# A nanobody against a putative Se/S carrier domain

Our starting design is a nanobody modelled against a putative Se/S carrier protein-like domain-containing protein from Bacillota.

Target sequence: MEEYGLTTFKSTQFALQGESILKEEKIIFKTIPTPREVSQSCGLALLFGIDDIEEVKNLIEEKRLNIDGLYKYTKENHRAKAEKIL

Starting nanobody: QVQLVESGGGLVQPGGSLRLSCAASGFSLDRYSNYWVRQAPGKGPEWLSHMNSRGRIIKYTDSVKGRFTISRDNAKNTLYLQMNSLKPDDTAVYYCVAKFALGHGLEYWGQGTQVTVSS

Backbone model:
Amino acid sequence: MEEYGLTTFKSTQFALQGESILKEEKIIFKTIPTPREVSQSCGLALLFGIDDIEEVKNLIEEKRLNIDGLYKYTKENHRAKAEKIL
Amino acid sequence: QVQLVESGGGLVQPGGSLRLSCAASGFSLDRYSNYWVRQAPGKGPEWLSHMNSRGRIIKYTDSVKGRFTISRDNAKNTLYLQMNSLKPDDTAVYYCVAKFALGHGLEYWGQGTQVTVSS
Repeated sequence: MEEYGLTTFKSTQFALQGESILKEEKIIFKTIPTPREVSQSCGLALLFGIDDIEEVKNLIEEKRLNIDGLYKYTKENHRAKAEKIL
Repeated sequence: QVQLVESGGGLVQPGGSLRLSCAASGFSLDRYSNYWVRQAPGKGPEWLSHMNSRGRIIKYTDSVKGRFTISRDNAKNTLYLQMNSLKPDDTAVYYCVAKFALGHGLEYWGQGTQVTVSS
């Protein structure tokens, strides 16, 4: 079972700003197309470790990230699930 | 060659303390989330504590909160578990675990170290 944190964004600009902030904070992440399980109209999402969710949540609360949603994203046996946190 | 080696286990009386060490080789612990897990005889694994790769987020399960402390020395590439106020229920094999944030569920486990709390 794979578990991740996932942030989605309303625009490409917010996603790029998010990348810069996660790089600055040295949080390991990957930029991916927004997964189907989240059903966003378009955009880029940031995928990061499950154990970094609280740190990313703190950045969101400090308004350093402008997100559409924050999720726990899990994958098991070719199935994926997104559980909304914010 | 990737390896995690736990040490510091042993026999201790109730109320005593032990410090477990987990030395990593072949990779840097600060690139991984680090965990302590224990398994008592006949029971499933209990995930006790972890820290994220940066060491900024630290979590404990309720059964050990306030008694156990996770820490890491990046220069020695070693994870620690300070265990205070030990109880007979803490008797178990203790493992350290390293998980890469984007590693598709890849986990590295040590061999474990036995902790026995008995009078």

Numbering runs sequentially along each chain, without an antibody scheme. Every structure and effect on binding described here comes from computation, not experiment.

The nanobody's CDR1 and CDR2 face an acidic patch. Its Ser33, Tyr35 and His50 hydrogen-bond to target Asp51, and its Asn52 to Asp52 and Glu55. Its Arg56 forms salt bridges with Glu25 and Glu55, and its Lys59 with Glu54. In CDR3, Phe100 and Ala101 rest on target Ile28, while Leu102 nestles among target Tyr4, Ile28, Phe29, Lys30, Leu47 and Phe48.

Each variant is built on, and compared with, the working design, the best so far. Substitutions always refer to the nanobody.

## N52Y and A101S

With N52Y in CDR2 and A101S in CDR3, predicted binding is weaker, and no reliable pose emerges. Tyrosine may be too large for Asn52's hydrogen bonds to target Asp52 and Glu55, while serine brings a hydroxyl to greasy Ile28. Either could be responsible.

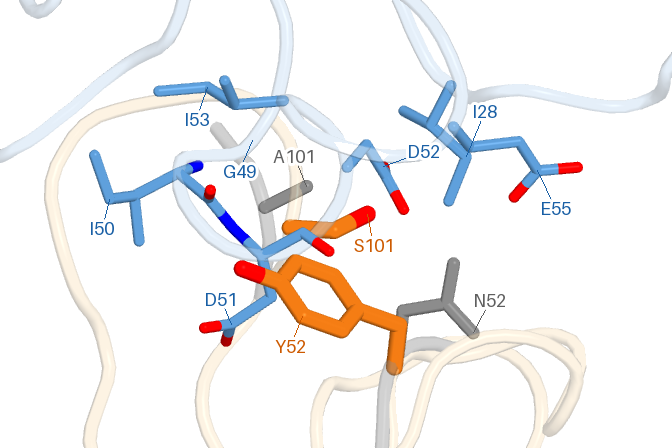
N52Y and A101S overlaid on the earlier pose near target Ile28, Asp52 and Glu55, with old side chains gray, new ones orange and target residues blue. Here and below, any dashes link polar atoms that lie close in one sampled model; the discussion ignores those that don't recur across predictions.

## R31I and L102A

Together, R31I and L102A are predicted to diminish binding sharply, leaving the pose uncertain. Arg31 in CDR1 only grazes target Ile28, whereas Leu102 fills the hydrophobic site around it. Shrinking the leucine is the likelier cause, though it is not tested alone.

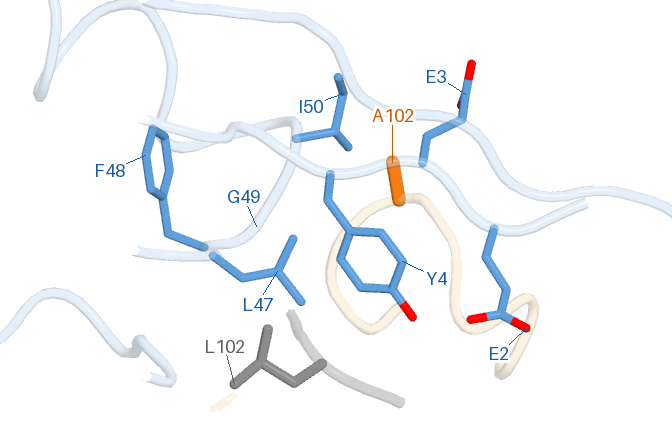
L102A overlaid on the earlier pose, near target Tyr4, Leu47 and Phe48.

## N52G and R56N

The predicted effect of N52G with R56N is negative. There is no dependable pose to inspect, but glycine cannot make Asn52's side-chain hydrogen bonds, and asparagine cannot make Arg56's salt bridges. Both plausibly loosen the hold on target Glu55.

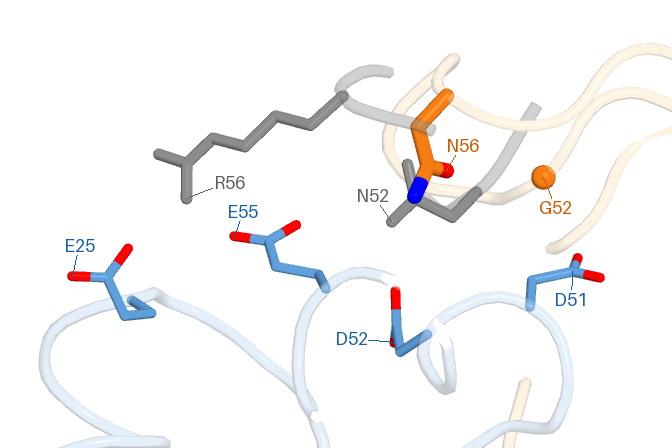
R56N and N52G with target Glu25, Asp51, Asp52 and Glu55.

## R31L and R56F

Combining R31L and R56F also gives weaker predicted binding, without a settled pose. Position 31 is peripheral, so suspicion falls on phenylalanine, which offers no charge to target Glu25 and Glu55.

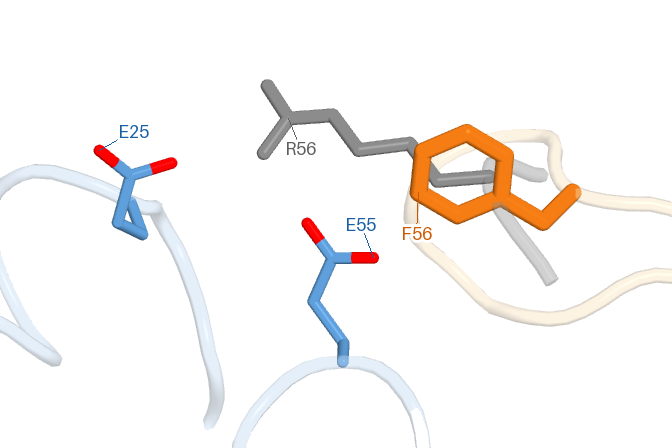
R56F with target Glu25 and Glu55.

## R56Y

R56Y alone is predicted to diminish binding greatly, and the nanobody cannot be placed with confidence. Here we can assign the loss to one position. Tyrosine can donate a hydrogen bond, but that apparently cannot replace a flexible, positive side chain between the target's glutamates.

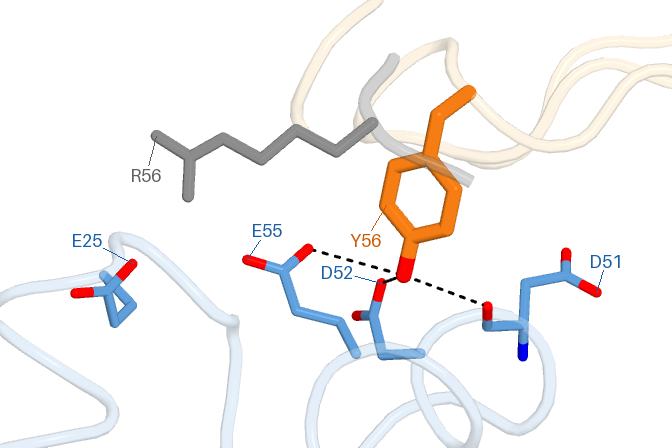
R56Y with target Glu25, Asp51, Asp52 and Glu55.

## R31H and S53I

Predicted binding is much weaker with R31H and S53I, and the pose is unresolved. Both original residues merely brush target Ile28, so their contacts do not explain the loss.

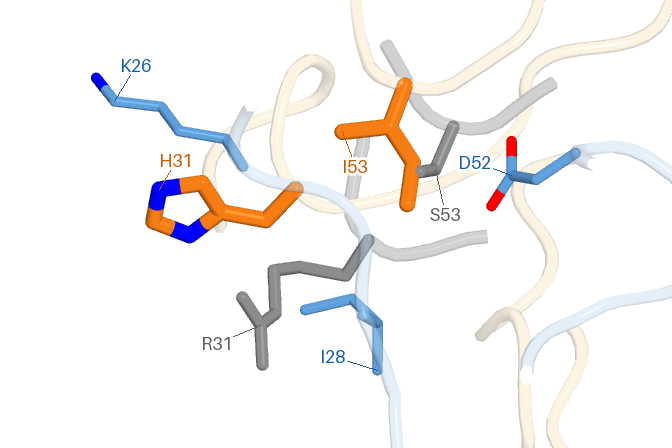
S53I and R31H near target Lys26, Ile28 and Asp52.

## A101P and H104A

The CDR3 pair A101P and H104A is predicted to boost binding. Proline keeps alanine's contact with target Ile28, and Ala104 keeps histidine's with Glu2. Since the partners are unchanged, proline may be steadying the loop, or the smaller residue at 104 may fit more easily. Both substitutions enter the working design.

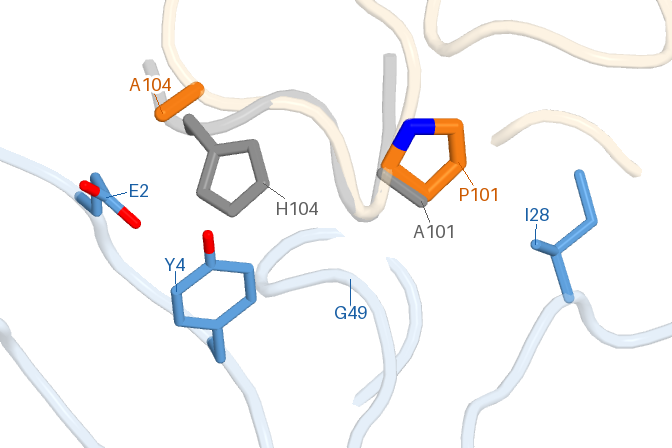
A101P and H104A near target Glu2, Tyr4 and Ile28.

## S33Y and L102I

For S33Y with L102I, the predicted effect is positive. Ser33 reached only target Asp51; Tyr33 lies against Gly49, Asp51 and Asp52, hydrogen-bonding to the backbone from Gly49 through Asp52 and to the Asp52 side chain. Ile102 keeps leucine's neighbours.

Elsewhere, the nanobody's Arg54 gains a salt bridge to Glu55, while its Tyr35 loses the hydrogen bond to Asp51, and its Arg56 and Lys59 lose their bridges to Glu25 and Glu54. Tyrosine's reach is an appealing explanation, but the substitutions arrive together, and we carry both forward.

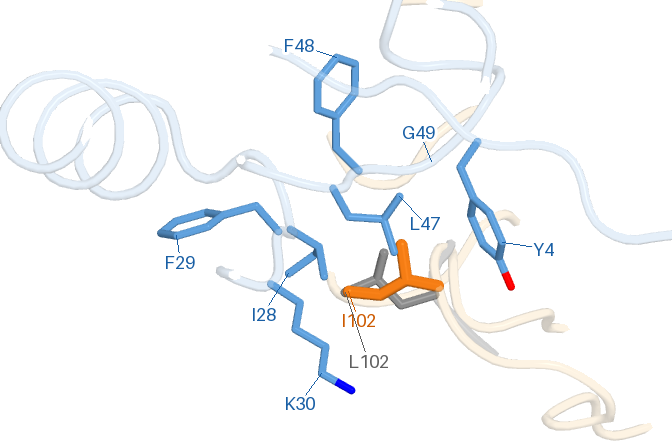
L102I among target Tyr4, Ile28, Phe29, Lys30, Leu47 and Phe48.

## R56W and P101L

Introducing R56W and P101L makes predicted binding far weaker, with no trustworthy pose. Tryptophan puts a bulky, neutral ring where Arg56 lay against target Glu55, and leucine removes proline's backbone constraint beside Ile28. Either may contribute.

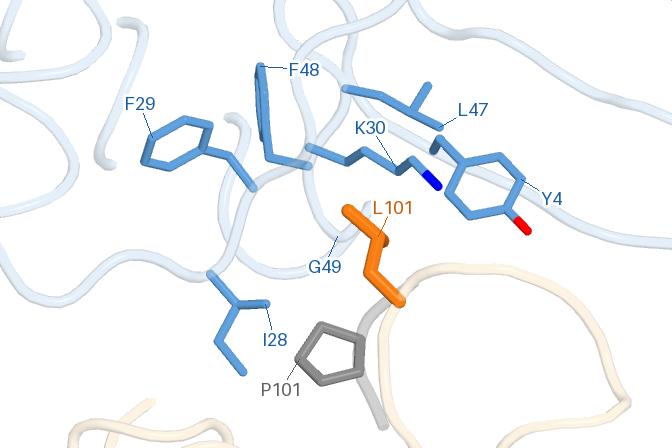
P101L near target Tyr4, Ile28 and Lys30.

## R54T and I102L

R54T with I102L leaves predicted binding essentially unchanged. Thr54 gives up arginine's salt bridges to target Glu25 and Glu55 but hydrogen-bonds to Glu55, and Leu102 occupies the same site as isoleucine. The nanobody's Arg56 and Lys59 recover their bridges to Glu25 and Glu54, which may compensate. We keep the working design as it is.

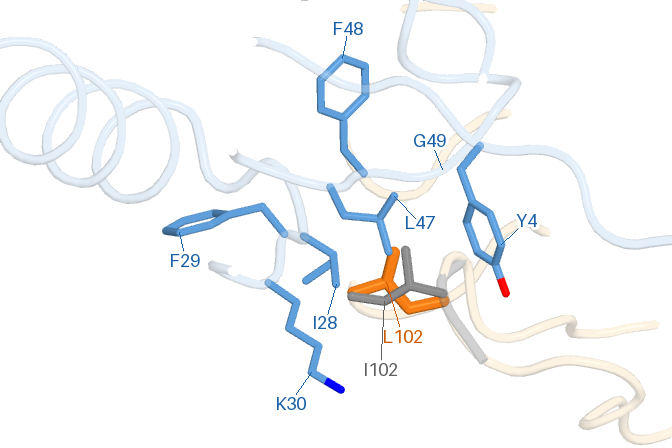
I102L among target Tyr4, Ile28, Phe29, Lys30, Leu47 and Phe48.

## Y33L and N52I

The predicted effect of Y33L and N52I is strongly negative. Tyr33's hydrogen bonds along the target's Gly49 to Asp52 loop vanish, as do Asn52's to Asp52 and Glu55, and the replacements scarcely reach the target. This acidic surface seems to need hydrogen-bond donors, which neither new side chain supplies.

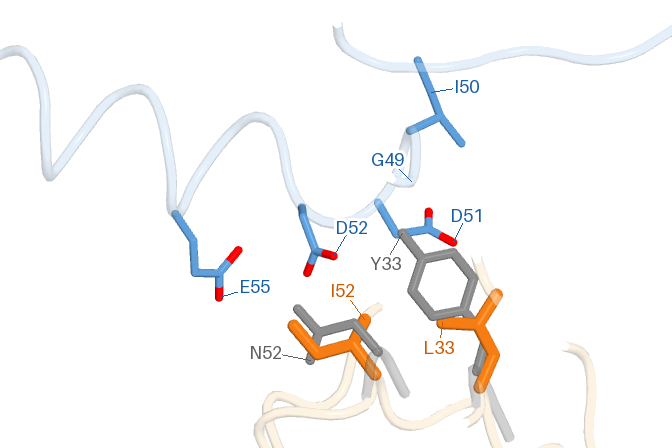
Y33L and N52I with target Gly49, Ile50, Asp51, Asp52 and Glu55.

## Y33L and P101R

Y33L paired with P101R is likewise predicted to diminish binding severely, and no convincing pose is found. Leucine again lacks tyrosine's hydroxyl, while arginine brings charge to hydrophobic target Ile28, not far from positive Lys30. We cannot separate the two effects.

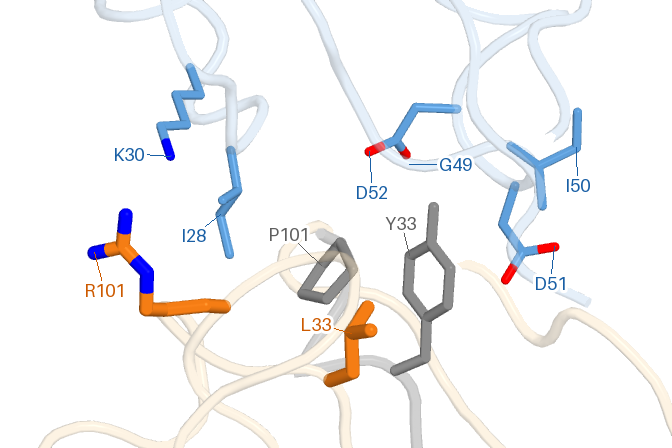
Y33L and P101R near target Ile28, Lys30, Asp51 and Asp52.

## I102Y

With I102Y alone, predicted binding is weaker. Tyrosine retains most of isoleucine's partners but loses target Phe48, and the nanobody's His50 no longer nestles against Asp51. The site appears to suit a compact aliphatic side chain better than a long aromatic one.

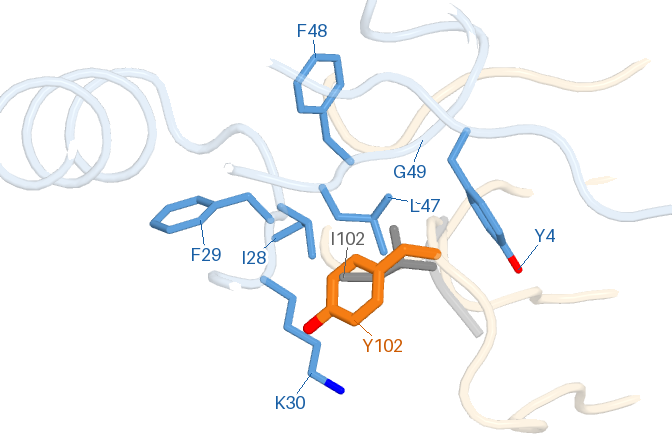
I102Y among target Tyr4, Ile28, Phe29, Lys30, Leu47 and Phe48.

## N52D and G103D

N52D and G103D together have a large negative predicted effect. Where Asn52 hydrogen-bonded, the new aspartate sits close to the target's own Asp52, probably repelling it. Gly103's backbone hydrogen bond to target Tyr4 passes to Ala104, and the nanobody's Arg54 lets go of Glu25.

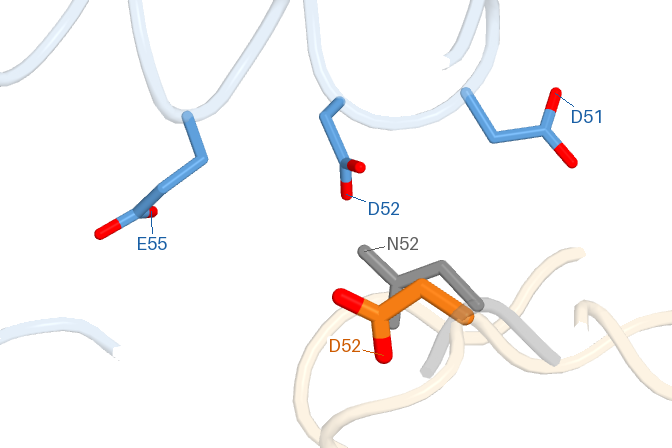
N52D with target Asp51, Asp52 and Glu55.

## R56D and G103A

Predicted binding is also much weaker with R56D and G103A. Aspartate replaces arginine's contact with target Glu55 with a like charge nearby. Ala103 loses glycine's backbone hydrogen bond to Tyr4, perhaps because the loop needs glycine's flexibility, although position 103 is never changed alone.

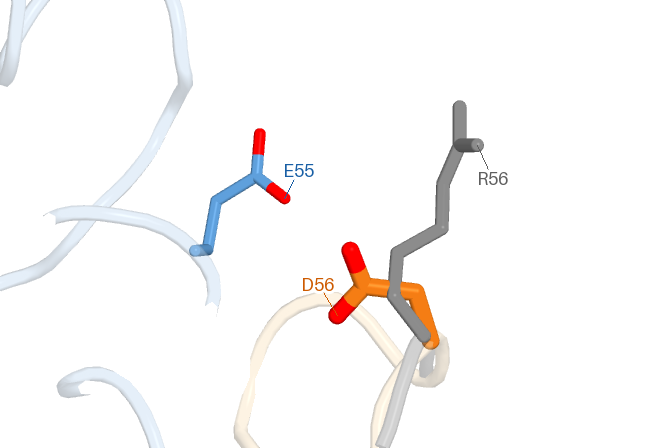
R56D beside target Glu55.

## Y35H and I102N

The combination of Y35H and I102N is predicted to diminish binding heavily, and its pose is doubtful. Tyr35 in CDR1 now hardly meets target Asp51, so the likelier problem is a polar amide in the hydrophobic site that Ile102 filled.

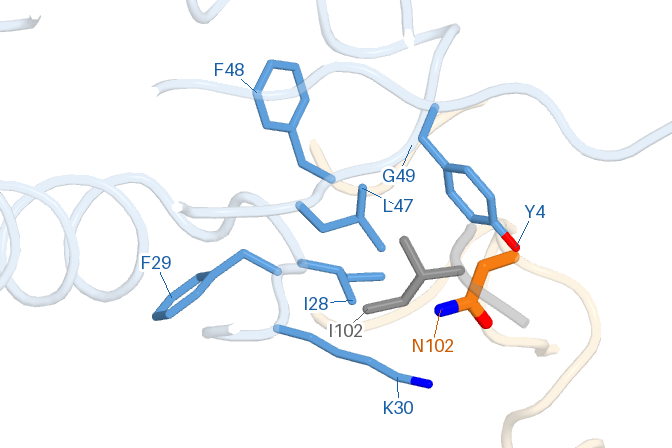
I102N near target Tyr4, Ile28, Phe29, Leu47 and Phe48.

## I57L

I57L in CDR2 makes predicted binding stronger. Curiously, Ile57 lay against target Glu54 and Glu55, yet Leu57 makes no consistent contact. Its neighbours engage instead: Arg56 hydrogen-bonds to the Asp51 backbone and rests on Glu54, and Ile58 meets Asp51. A few contacts are lost, including Tyr33's bond to the Asp52 backbone. The benefit may be indirect, through a reseated loop, and we keep the substitution.

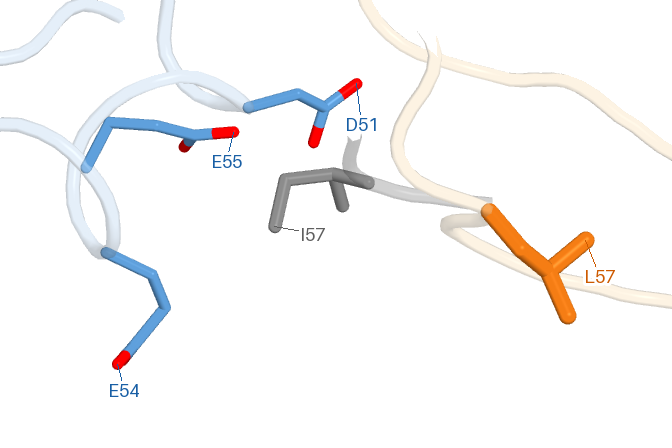
I57L near target Asp51, Glu54 and Glu55.

## The resulting design

The best design overall carries S33Y, I57L, A101P, L102I and H104A. Its predicted binding is far stronger than the starting design's, and its interface is modelled with confidence.

Final nanobody: QVQLVESGGGLVQPGGSLRLSCAASGFSLDRYYNYWVRQAPGKGPEWLSHMNSRGRLIKYTDSVKGRFTISRDNAKNTLYLQMNSLKPDDTAVYYCVAKFPIGAGLEYWGQGTQVTVSS

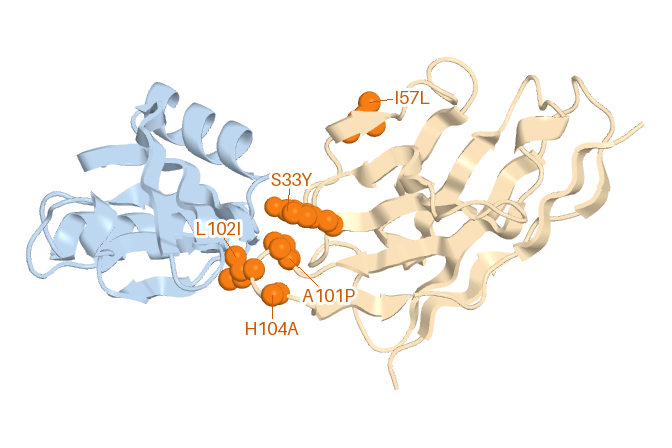
The whole final complex, with the target pale blue, the nanobody pale orange and side chains that differ from the start as orange spheres.

## What this target wants

The predictions favor a binder with two chemistries. For the target's acidic patch of Glu25, Asp51, Asp52, Glu54 and Glu55, they favor hydrogen-bond donors and positive charge: Tyr33, His50, Asn52 and Arg56. Every variant replacing Asn52 or Arg56 fares worse, while Arg54 appears more negotiable. Leucine beats isoleucine at 57, apparently by helping its neighbours.

For the hydrophobic site around target Tyr4, Ile28, Phe29 and Phe48, they favor isoleucine or leucine at 102, with Phe100 and Pro101 against Ile28, glycine at 103 and alanine at 104.

They argue against acidic or greasy replacements at 52 and 56, leucine at 33, and tiny, polar or aromatic side chains at 102. Much of this rests on paired substitutions; the evidence is most direct for Arg56, Leu57 and Ile102.